Designing a minibinder against a phage tail tube assembly chaperone

The surface covered by this binder is formed by helices of a phage tail tube assembly chaperone from Lactobacillaceae, and it mixes aromatic and aliphatic side chains with acidic ones. The binder has 66 residues and meets it with two helices. All structures and binding effects described here come from computation, and none has been measured.

Target sequence: MADIKYKIDGVMTKLATFKQSFRNQKKAFAYQASIADLESTMDELSDKEQILMYSSVGDKQIDFLADILKLDDDQKDKLEDLSFEEISEHVNYIVERIMGKTDKEIKEDAEKAEQEESGLTEQ

Starting binder sequence: SEEAKREVEEEIREKFAEAKEVGNEFKEAASSGDATIDSKLAYNSFLREFFKDMSKLLREYKELSQ

Here is the predicted structure of the unmutated complex.
Amino acid sequence: MADIKYKIDGVMTKLATFKQSFRNQKKAFAYQASIADLESTMDELSDKEQILMYSSVGDKQIDFLADILKLDDDQKDKLEDLSFEEISEHVNYIVERIMGKTDKEIKEDAEKAEQEESGLTEQ
Amino acid sequence: SEEAKREVEEEIREKFAEAKEVGNEFKEAASSGDATIDSKLAYNSFLREFFKDMSKLLREYKELSQ
């Protein structure tokens, strides 16, 4: 099973490696299940409580990234300096690769999405 | 304004309601043994858009609050 190489700018100076192993697929699934569990309770919360509880999503994402990429405590601290959107995009990519998508497939899907978006409204 | 802030709060609530429905469907498929690689990728794609939308709404909410 081939190693996947990845680097998060501002967090690490060397490429990390991870595999599409069954172990990593279980970790990605556990992450997804934890997000679904968190979201299942949100409609019972006030608007303020929903916003506050949503910060827990970032913690789950950081823990997942640190586990897959084998980040130390200093690197985890640097990861907390990124925006939530940046963290979420790193998580999305890593989950796709763990589930078997290649960089080529990810690029192709992005290109198809752009074509569909640009073709929606021709004046 | 308070009206604009209320509208963003409503959008946030709607996004969480959608996320709950999709997440429950994902968990049901997983618990029945029907969770496939495709369903996990689909949920990942949903979460990507959900996190993107929430990031925008939370920035907007913060700006309207101060």

Every change is made in the binder. Each variant is built on the running best, initially the starting design, and compared with it. Its changes carry forward only if it becomes the running best.

1. Problem: What do L41->V and F51->Y, both in helix 2, do to binding? Solution: Predicted affinity is much lower, and the binder cannot be placed reliably. In the starting design, L41 rests against target E96, M99 and K101, while F51 sits among target Y54, V57, F84 and S88. Valine shortens the reach of one, and tyrosine brings a hydroxyl into the largely nonpolar surroundings of the other. Either could be responsible.

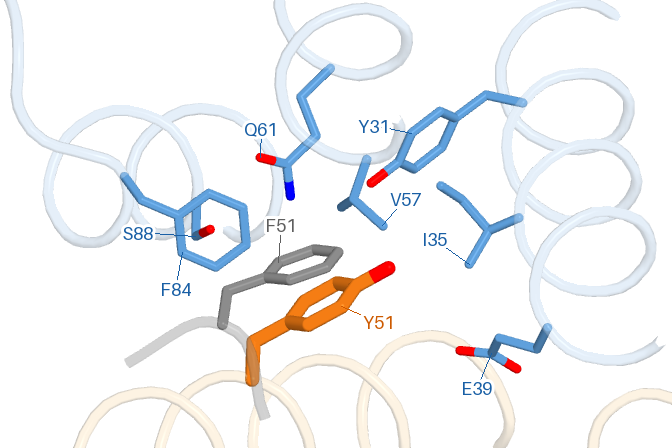
F51->Y near target V57, F84 and S88, with the old side chain gray, the new one orange and the target's residues blue. In every panel, a dashed line is a polar contact in that particular model; only those that persist from model to model count as bonds in the text.

2. Problem: How does the design fare with R13->F in helix 1 and Y43->W in helix 2? Solution: It falls far behind in predicted affinity. F13 touches target D47 and I51 but cannot form arginine's salt bridge to D47. W43 keeps contact with target Q32 and A36, reaches I35 and bonds to the Q32 backbone, but lacks tyrosine's hydrogen bond to E39. The added packing seems a poor exchange for these bonds to acidic residues, though the two changes cannot be separated.

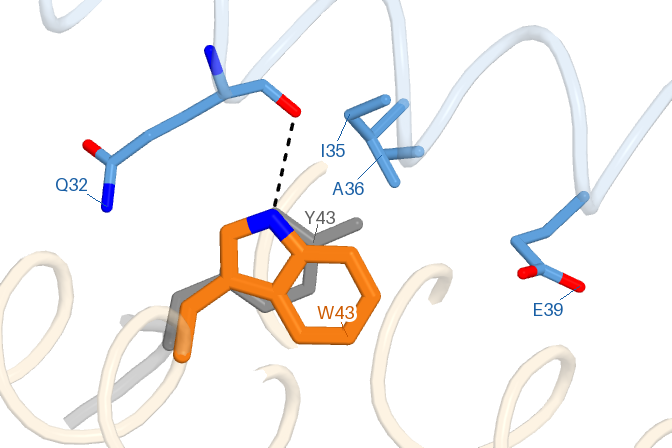
Y43->W with target Q32, I35, A36 and E39.

3. Problem: What follows from F26->L in helix 1 with R48->K in helix 2? Solution: Predicted affinity is lower. L26 holds on to target F29 but misses Q32, which phenylalanine reaches. K48 stays against target N92 yet loses the salt bridge to E89, so keeping the charge does not preserve the interaction. Binder Y43 also leaves target A36. Both changes thin the interface, and either may account for the drop.

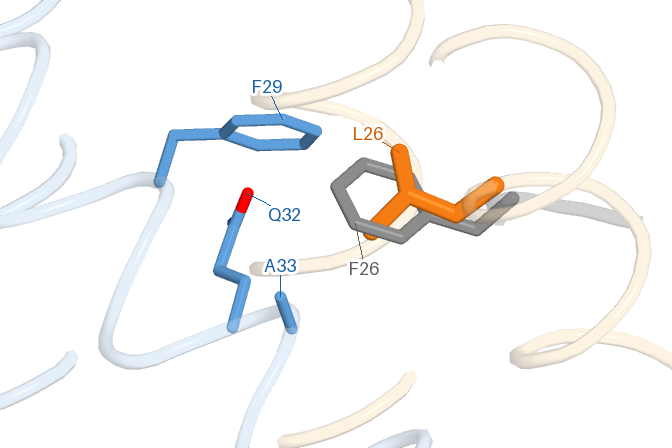
F26->L with target F29, Q32 and A33.

4. Problem: What happens when helix 1 receives F16->I and A30->K? Solution: Predicted affinity is about the same, and the running best stays. I16 keeps target Q50 and Y54 but loses M42, while the longer K30 adds target A33 to its contact with F29. Binder A35 also meets target F29, whereas binder A19, K20 and L58 lose contact with target E39, S40 and Y54, respectively. Gains and losses may cancel, or neither change may matter much.

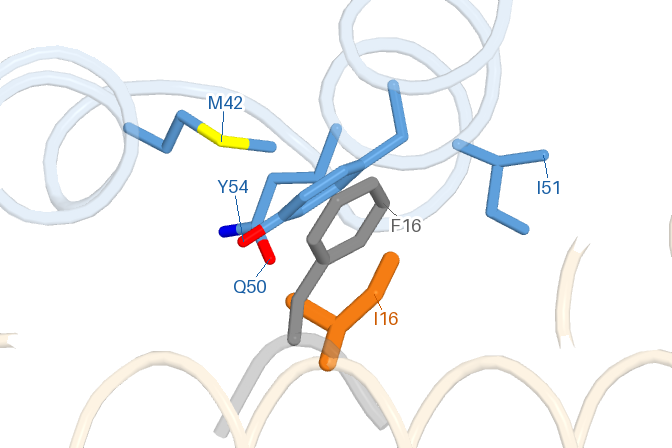
F16->I with target M42, Q50, I51 and Y54.

5. Problem: What is the effect of K27->Y alone, in helix 1? Solution: The result is much lower predicted affinity. Both side chains lie against target A36, but only lysine forms a salt bridge with target D37. With no other change involved, the likely cause is the replacement of a flexible, positive side chain by a neutral ring beside this acid.

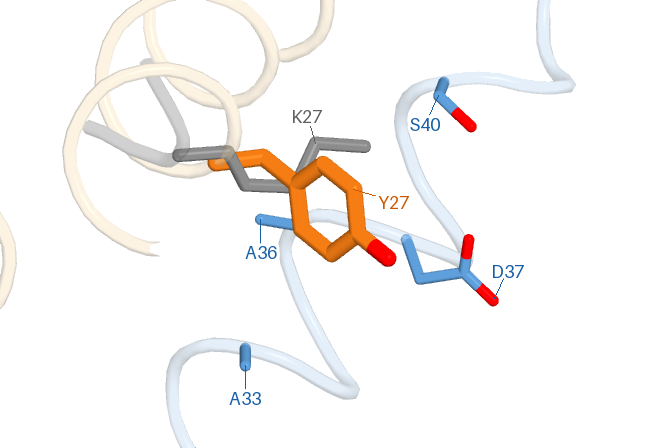
K27->Y with target A33, A36, D37 and S40.

6. Problem: How do K27->V in helix 1 and M54->Q in helix 2 compare with the running best? Solution: Together they give lower predicted affinity. V27 only grazes target A36 and has no charge to offer D37. Q54 lies against target Y54 as methionine does, although it is more polar. The missing salt bridge fits variant 5, but glutamine's share is unknown.

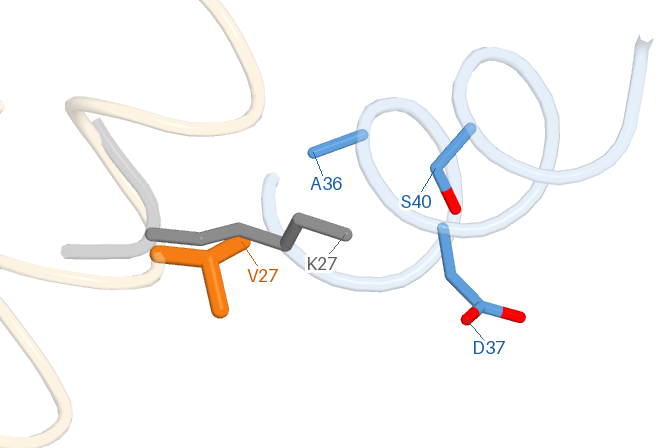
K27->V with target A36, D37 and S40.

7. Problem: What does K20->I do in helix 1? Solution: Predicted affinity is higher, and this variant becomes the running best. Lysine touches target S40 and forms a salt bridge with D43. Isoleucine gives up both and nestles against target E39, M42 and D43. Binder R13 now fits against target D47 and binder F16 reaches target I51. Binder E9 no longer sits close to the like-charged target D47, and binder A19 eases off target E39. Nonpolar packing toward the methionine, with these adjustments, apparently outweighs the salt bridge.

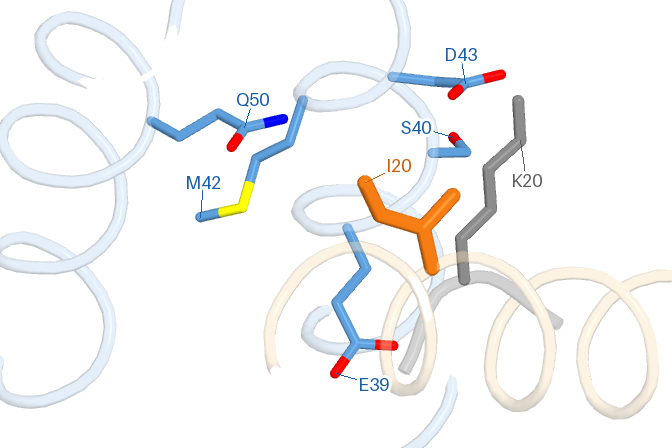
K20->I with target E39, S40, M42 and D43.

8. Problem: With I20 in place, what comes of L41->K and L58->Q in helix 2? Solution: Predicted affinity is far lower, with no dependable model of the complex. In the running best, L41 touches target E96, M99 and K101, and L58 covers target I51 and Y54. Both replacements put polar groups where leucine supplies nonpolar packing, and K41 might also repel target K101. These remain guesses without a reliable structure.

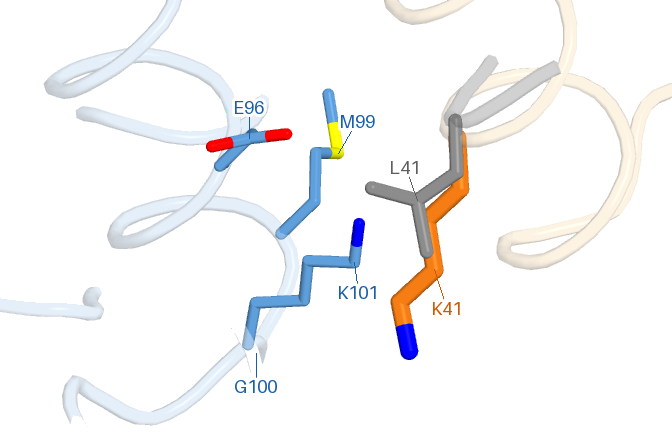
L41->K with target E96, M99 and K101.

9. Problem: How does K27->Y fare in the helix 1 that now carries I20? Solution: Predicted affinity is again much lower. Here lysine touches target A36, forms the salt bridge with D37 and hydrogen-bonds to S40. Tyrosine touches A36 and D37 but makes neither bond, and a new contact between binder F51 and target Q61 does not compensate. Merely touching the aspartate seems to be no substitute for pairing with its charge.

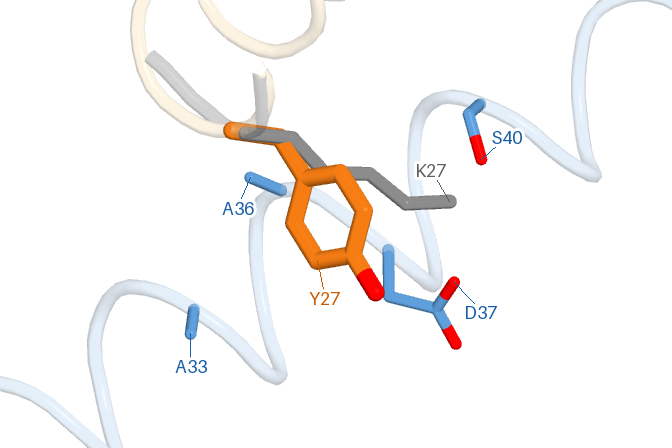
K27->Y beside target A36, D37 and S40.

10. Problem: What does L58->Y, in helix 2, do on its own? Solution: It makes predicted affinity much lower. Leucine spans target I51 and Y54, whereas tyrosine retains only I51. Binder F16 loses both of those target residues, binder R13 fits less closely against target D47, and binder E9 returns near that acid. The larger ring probably disturbs the way both helices settle on this patch.

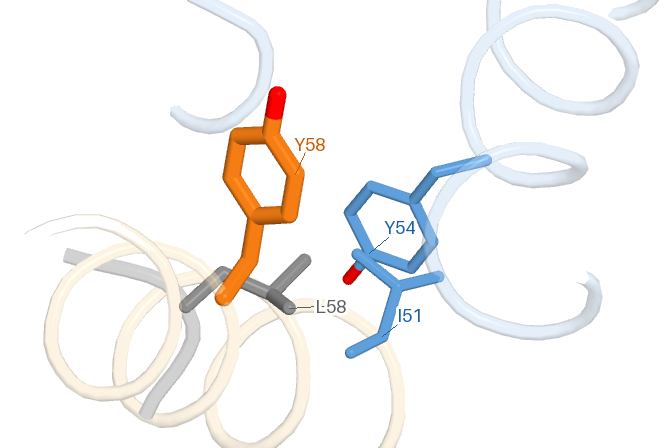
L58->Y with target I51 and Y54.

11. Problem: What is the outcome of A19->P and K27->R in helix 1? Solution: Predicted affinity is far lower, and the binder's position becomes uncertain. A19 only brushes target E39, but proline lacks the backbone NH that a helix needs and could distort it. Arginine could in principle preserve lysine's bonds to target D37 and S40. Proline is therefore the likelier cause, although the pair leaves arginine's own effect unknown.

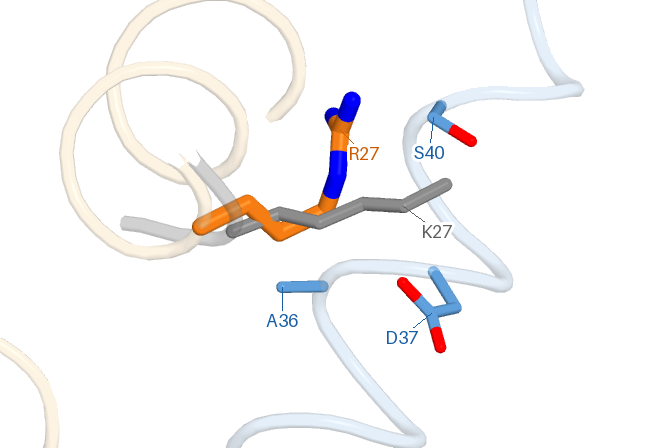
K27->R with target A36, D37 and S40.

12. Problem: How does binding respond to F16->R in helix 1 and I37->R in helix 2? Solution: The pair has much lower predicted affinity. R16 gains a salt bridge to target D47 and keeps Q50, but abandons M42, I51 and Y54. R37 replaces isoleucine's packing against target M99 with a hydrogen bond to its backbone. Binder F51 loses target Y54, and binder R59 loses its salt bridge to target E85. The new polar bonds apparently cannot repay these losses, which are mostly of nonpolar contact.

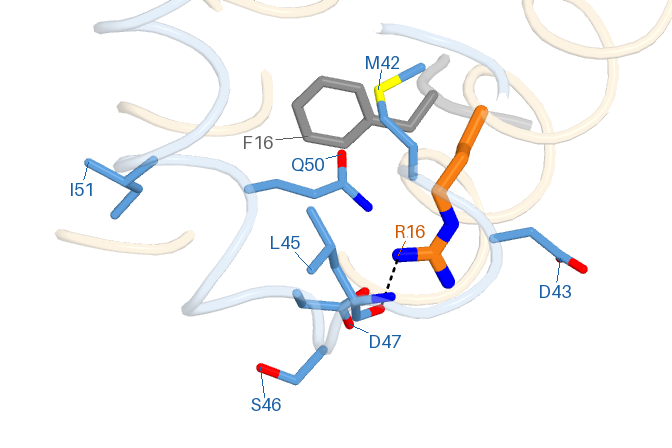
F16->R with target M42, D47, Q50 and I51.

13. Problem: What do L41->I and L47->Y yield in helix 2? Solution: Predicted affinity drops far below the running best, and no trustworthy placement emerges. Isoleucine branches closer to the backbone than leucine, which may spoil the fit against target E96, M99 and K101. Tyrosine may be too large where L47 meets target I35. Every variant so far that changes L41 leaves the complex uncertain, but each also carries another change.

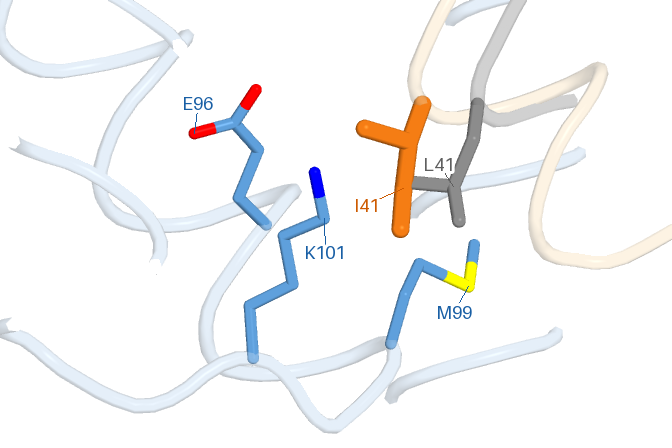
L41->I with target E96, M99 and K101.

14. Problem: What happens with R13->G alone, in helix 1? Solution: Predicted affinity is lower. Arginine lies against target D47 and forms a salt bridge with it, while glycine hardly reaches it. Binder F16 also loses target I51. As in variant 2, the missing charge pair is a plausible cause, and glycine may additionally loosen the helix.

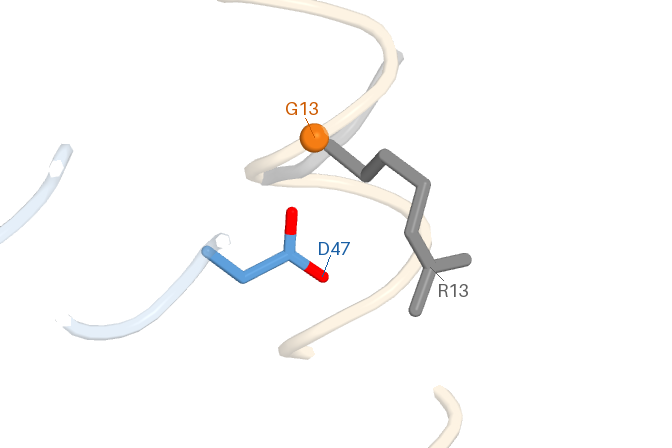
R13->G with target D47.

15. Problem: What do E49->Q and Y61->R bring to helix 2? Solution: They give higher predicted affinity, and both carry forward in the new running best. Position 49 has no lasting target contact before or after. R61 lies along target I51, which tyrosine only skims, while binder R13 loses some packing against target D47 but keeps the salt bridge. Both changes make the binder more positive, which may suit this acidic surface. Neither can be credited alone.

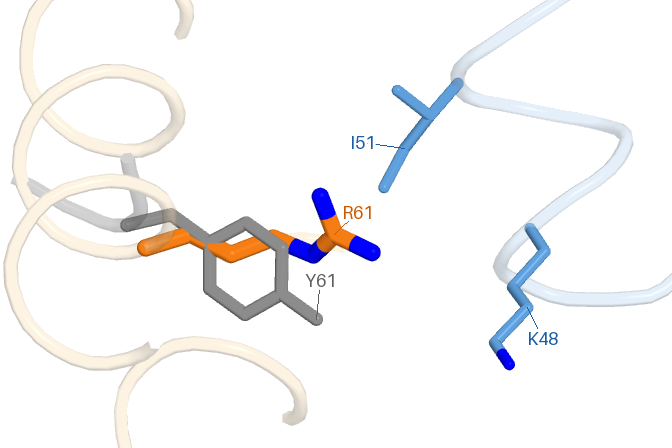
Y61->R with target K48 and I51.

16. Problem: Starting from I20, Q49 and R61, what do K40->S and F51->W do in helix 2? Solution: Predicted affinity is lower. S40 retains lysine's contacts with target F29 and M99 and the backbone hydrogen bond to Q32, and adds another bond to Q32. W51 keeps target V57 and F84 but trades Y54 and S88 for M53. The surrounding contacts rearrange: binder R61 replaces R13 as the partner of target D47, binder I12 leaves target I51, and binder F16 moves from target Q50 toward L45. The bulkier ring may shift the binder, though serine could contribute.

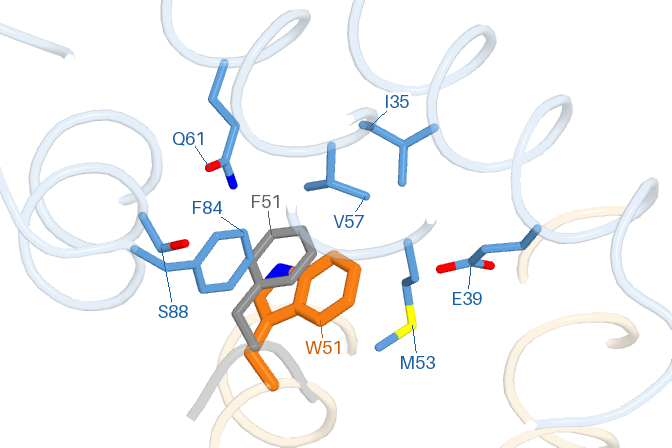
F51->W with target M53, V57, F84 and S88.

17. Problem: How does L58->Y fare in the helix 2 that now carries Q49 and R61? Solution: Once more, predicted affinity is much lower. This time tyrosine keeps target Y54 and loses I51. Binder I12 also loses target I51, and binder F16 leaves target I51 and Y54 while gaining M53. A new hydrogen bond from binder S55 to target Y54 does not make up for this. As in variant 10, the ring seems to crowd F16 away from its partners.

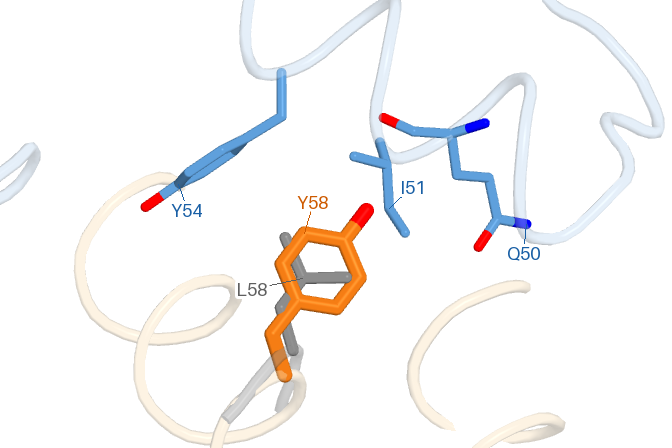
L58->Y with target Q50, I51 and Y54.

18. Problem: What is the effect of K52->I in helix 2? Solution: Predicted affinity is much lower. Lysine only skims target E89, and isoleucine is similarly distant from target E85 and E89, so the direct contacts do not explain the drop. Farther away, binder I12 and F16 lose target I51 and binder R13 loses its salt bridge to target D47, while binder F51, S55 and R61 gain contacts with target Q61, Y54 and Q50, respectively. Removing a positive charge near the glutamates may weaken attraction and let the binder shift.

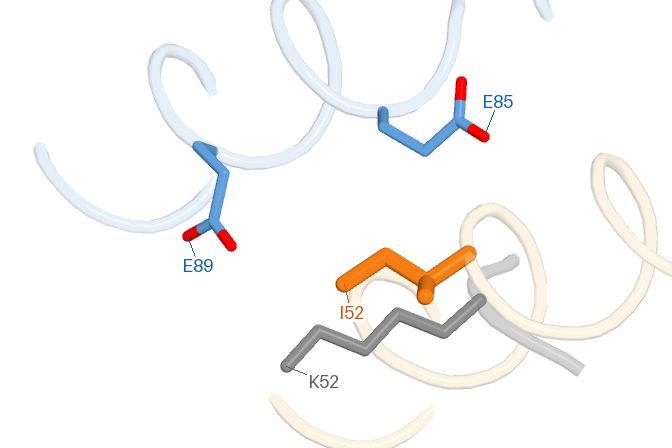
K52->I with target E85 and E89.

The overall best is variant 15, which carries K20->I, E49->Q and Y61->R. Its predicted affinity is much higher than that of the starting design, and its interface is modelled with confidence.

Final binder sequence: SEEAKREVEEEIREKFAEAIEVGNEFKEAASSGDATIDSKLAYNSFLRQFFKDMSKLLRERKELSQ

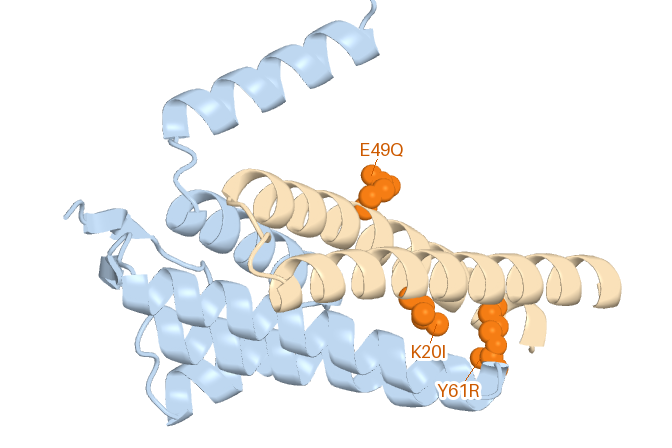
The whole final complex, with the target pale blue, the binder pale orange and the side chains that differ from the start as orange spheres.

For this target, the predictions favor a closely fitted nonpolar interface with positive side chains beside the acidic residues. Binder I12, F16, F50, F51, M54 and L58 cover the target patch around I51, Y54, V57 and F84, and I20 extends the packing to target M42. The clearest single-change evidence supports isoleucine over lysine at binder position 20 and leucine over tyrosine at 58. Binder F26 and A30 meet target F29, binder L47 meets target I35, and binder I37 and L41 meet target M99, although evidence for these comes only from paired changes.

Among polar positions, the predictions favor binder K27 opposite target D37, binder R13 opposite target D47, and binder K52 near target E89 despite its slight contact. Q49 and R61 are favored as a pair. The final model also retains bonds from binder Y43 to target E39, binder N44 to target N92, and binder R48 to target E89, none tested alone.

The predictions argue against removing the positive charge at binder positions 13, 27 or 52 and against a bulky ring at 58. With less certainty, they discourage larger aromatics at binder position 51, charged replacements for the nonpolar residues at 16, 37 and 41, and proline within helix 1.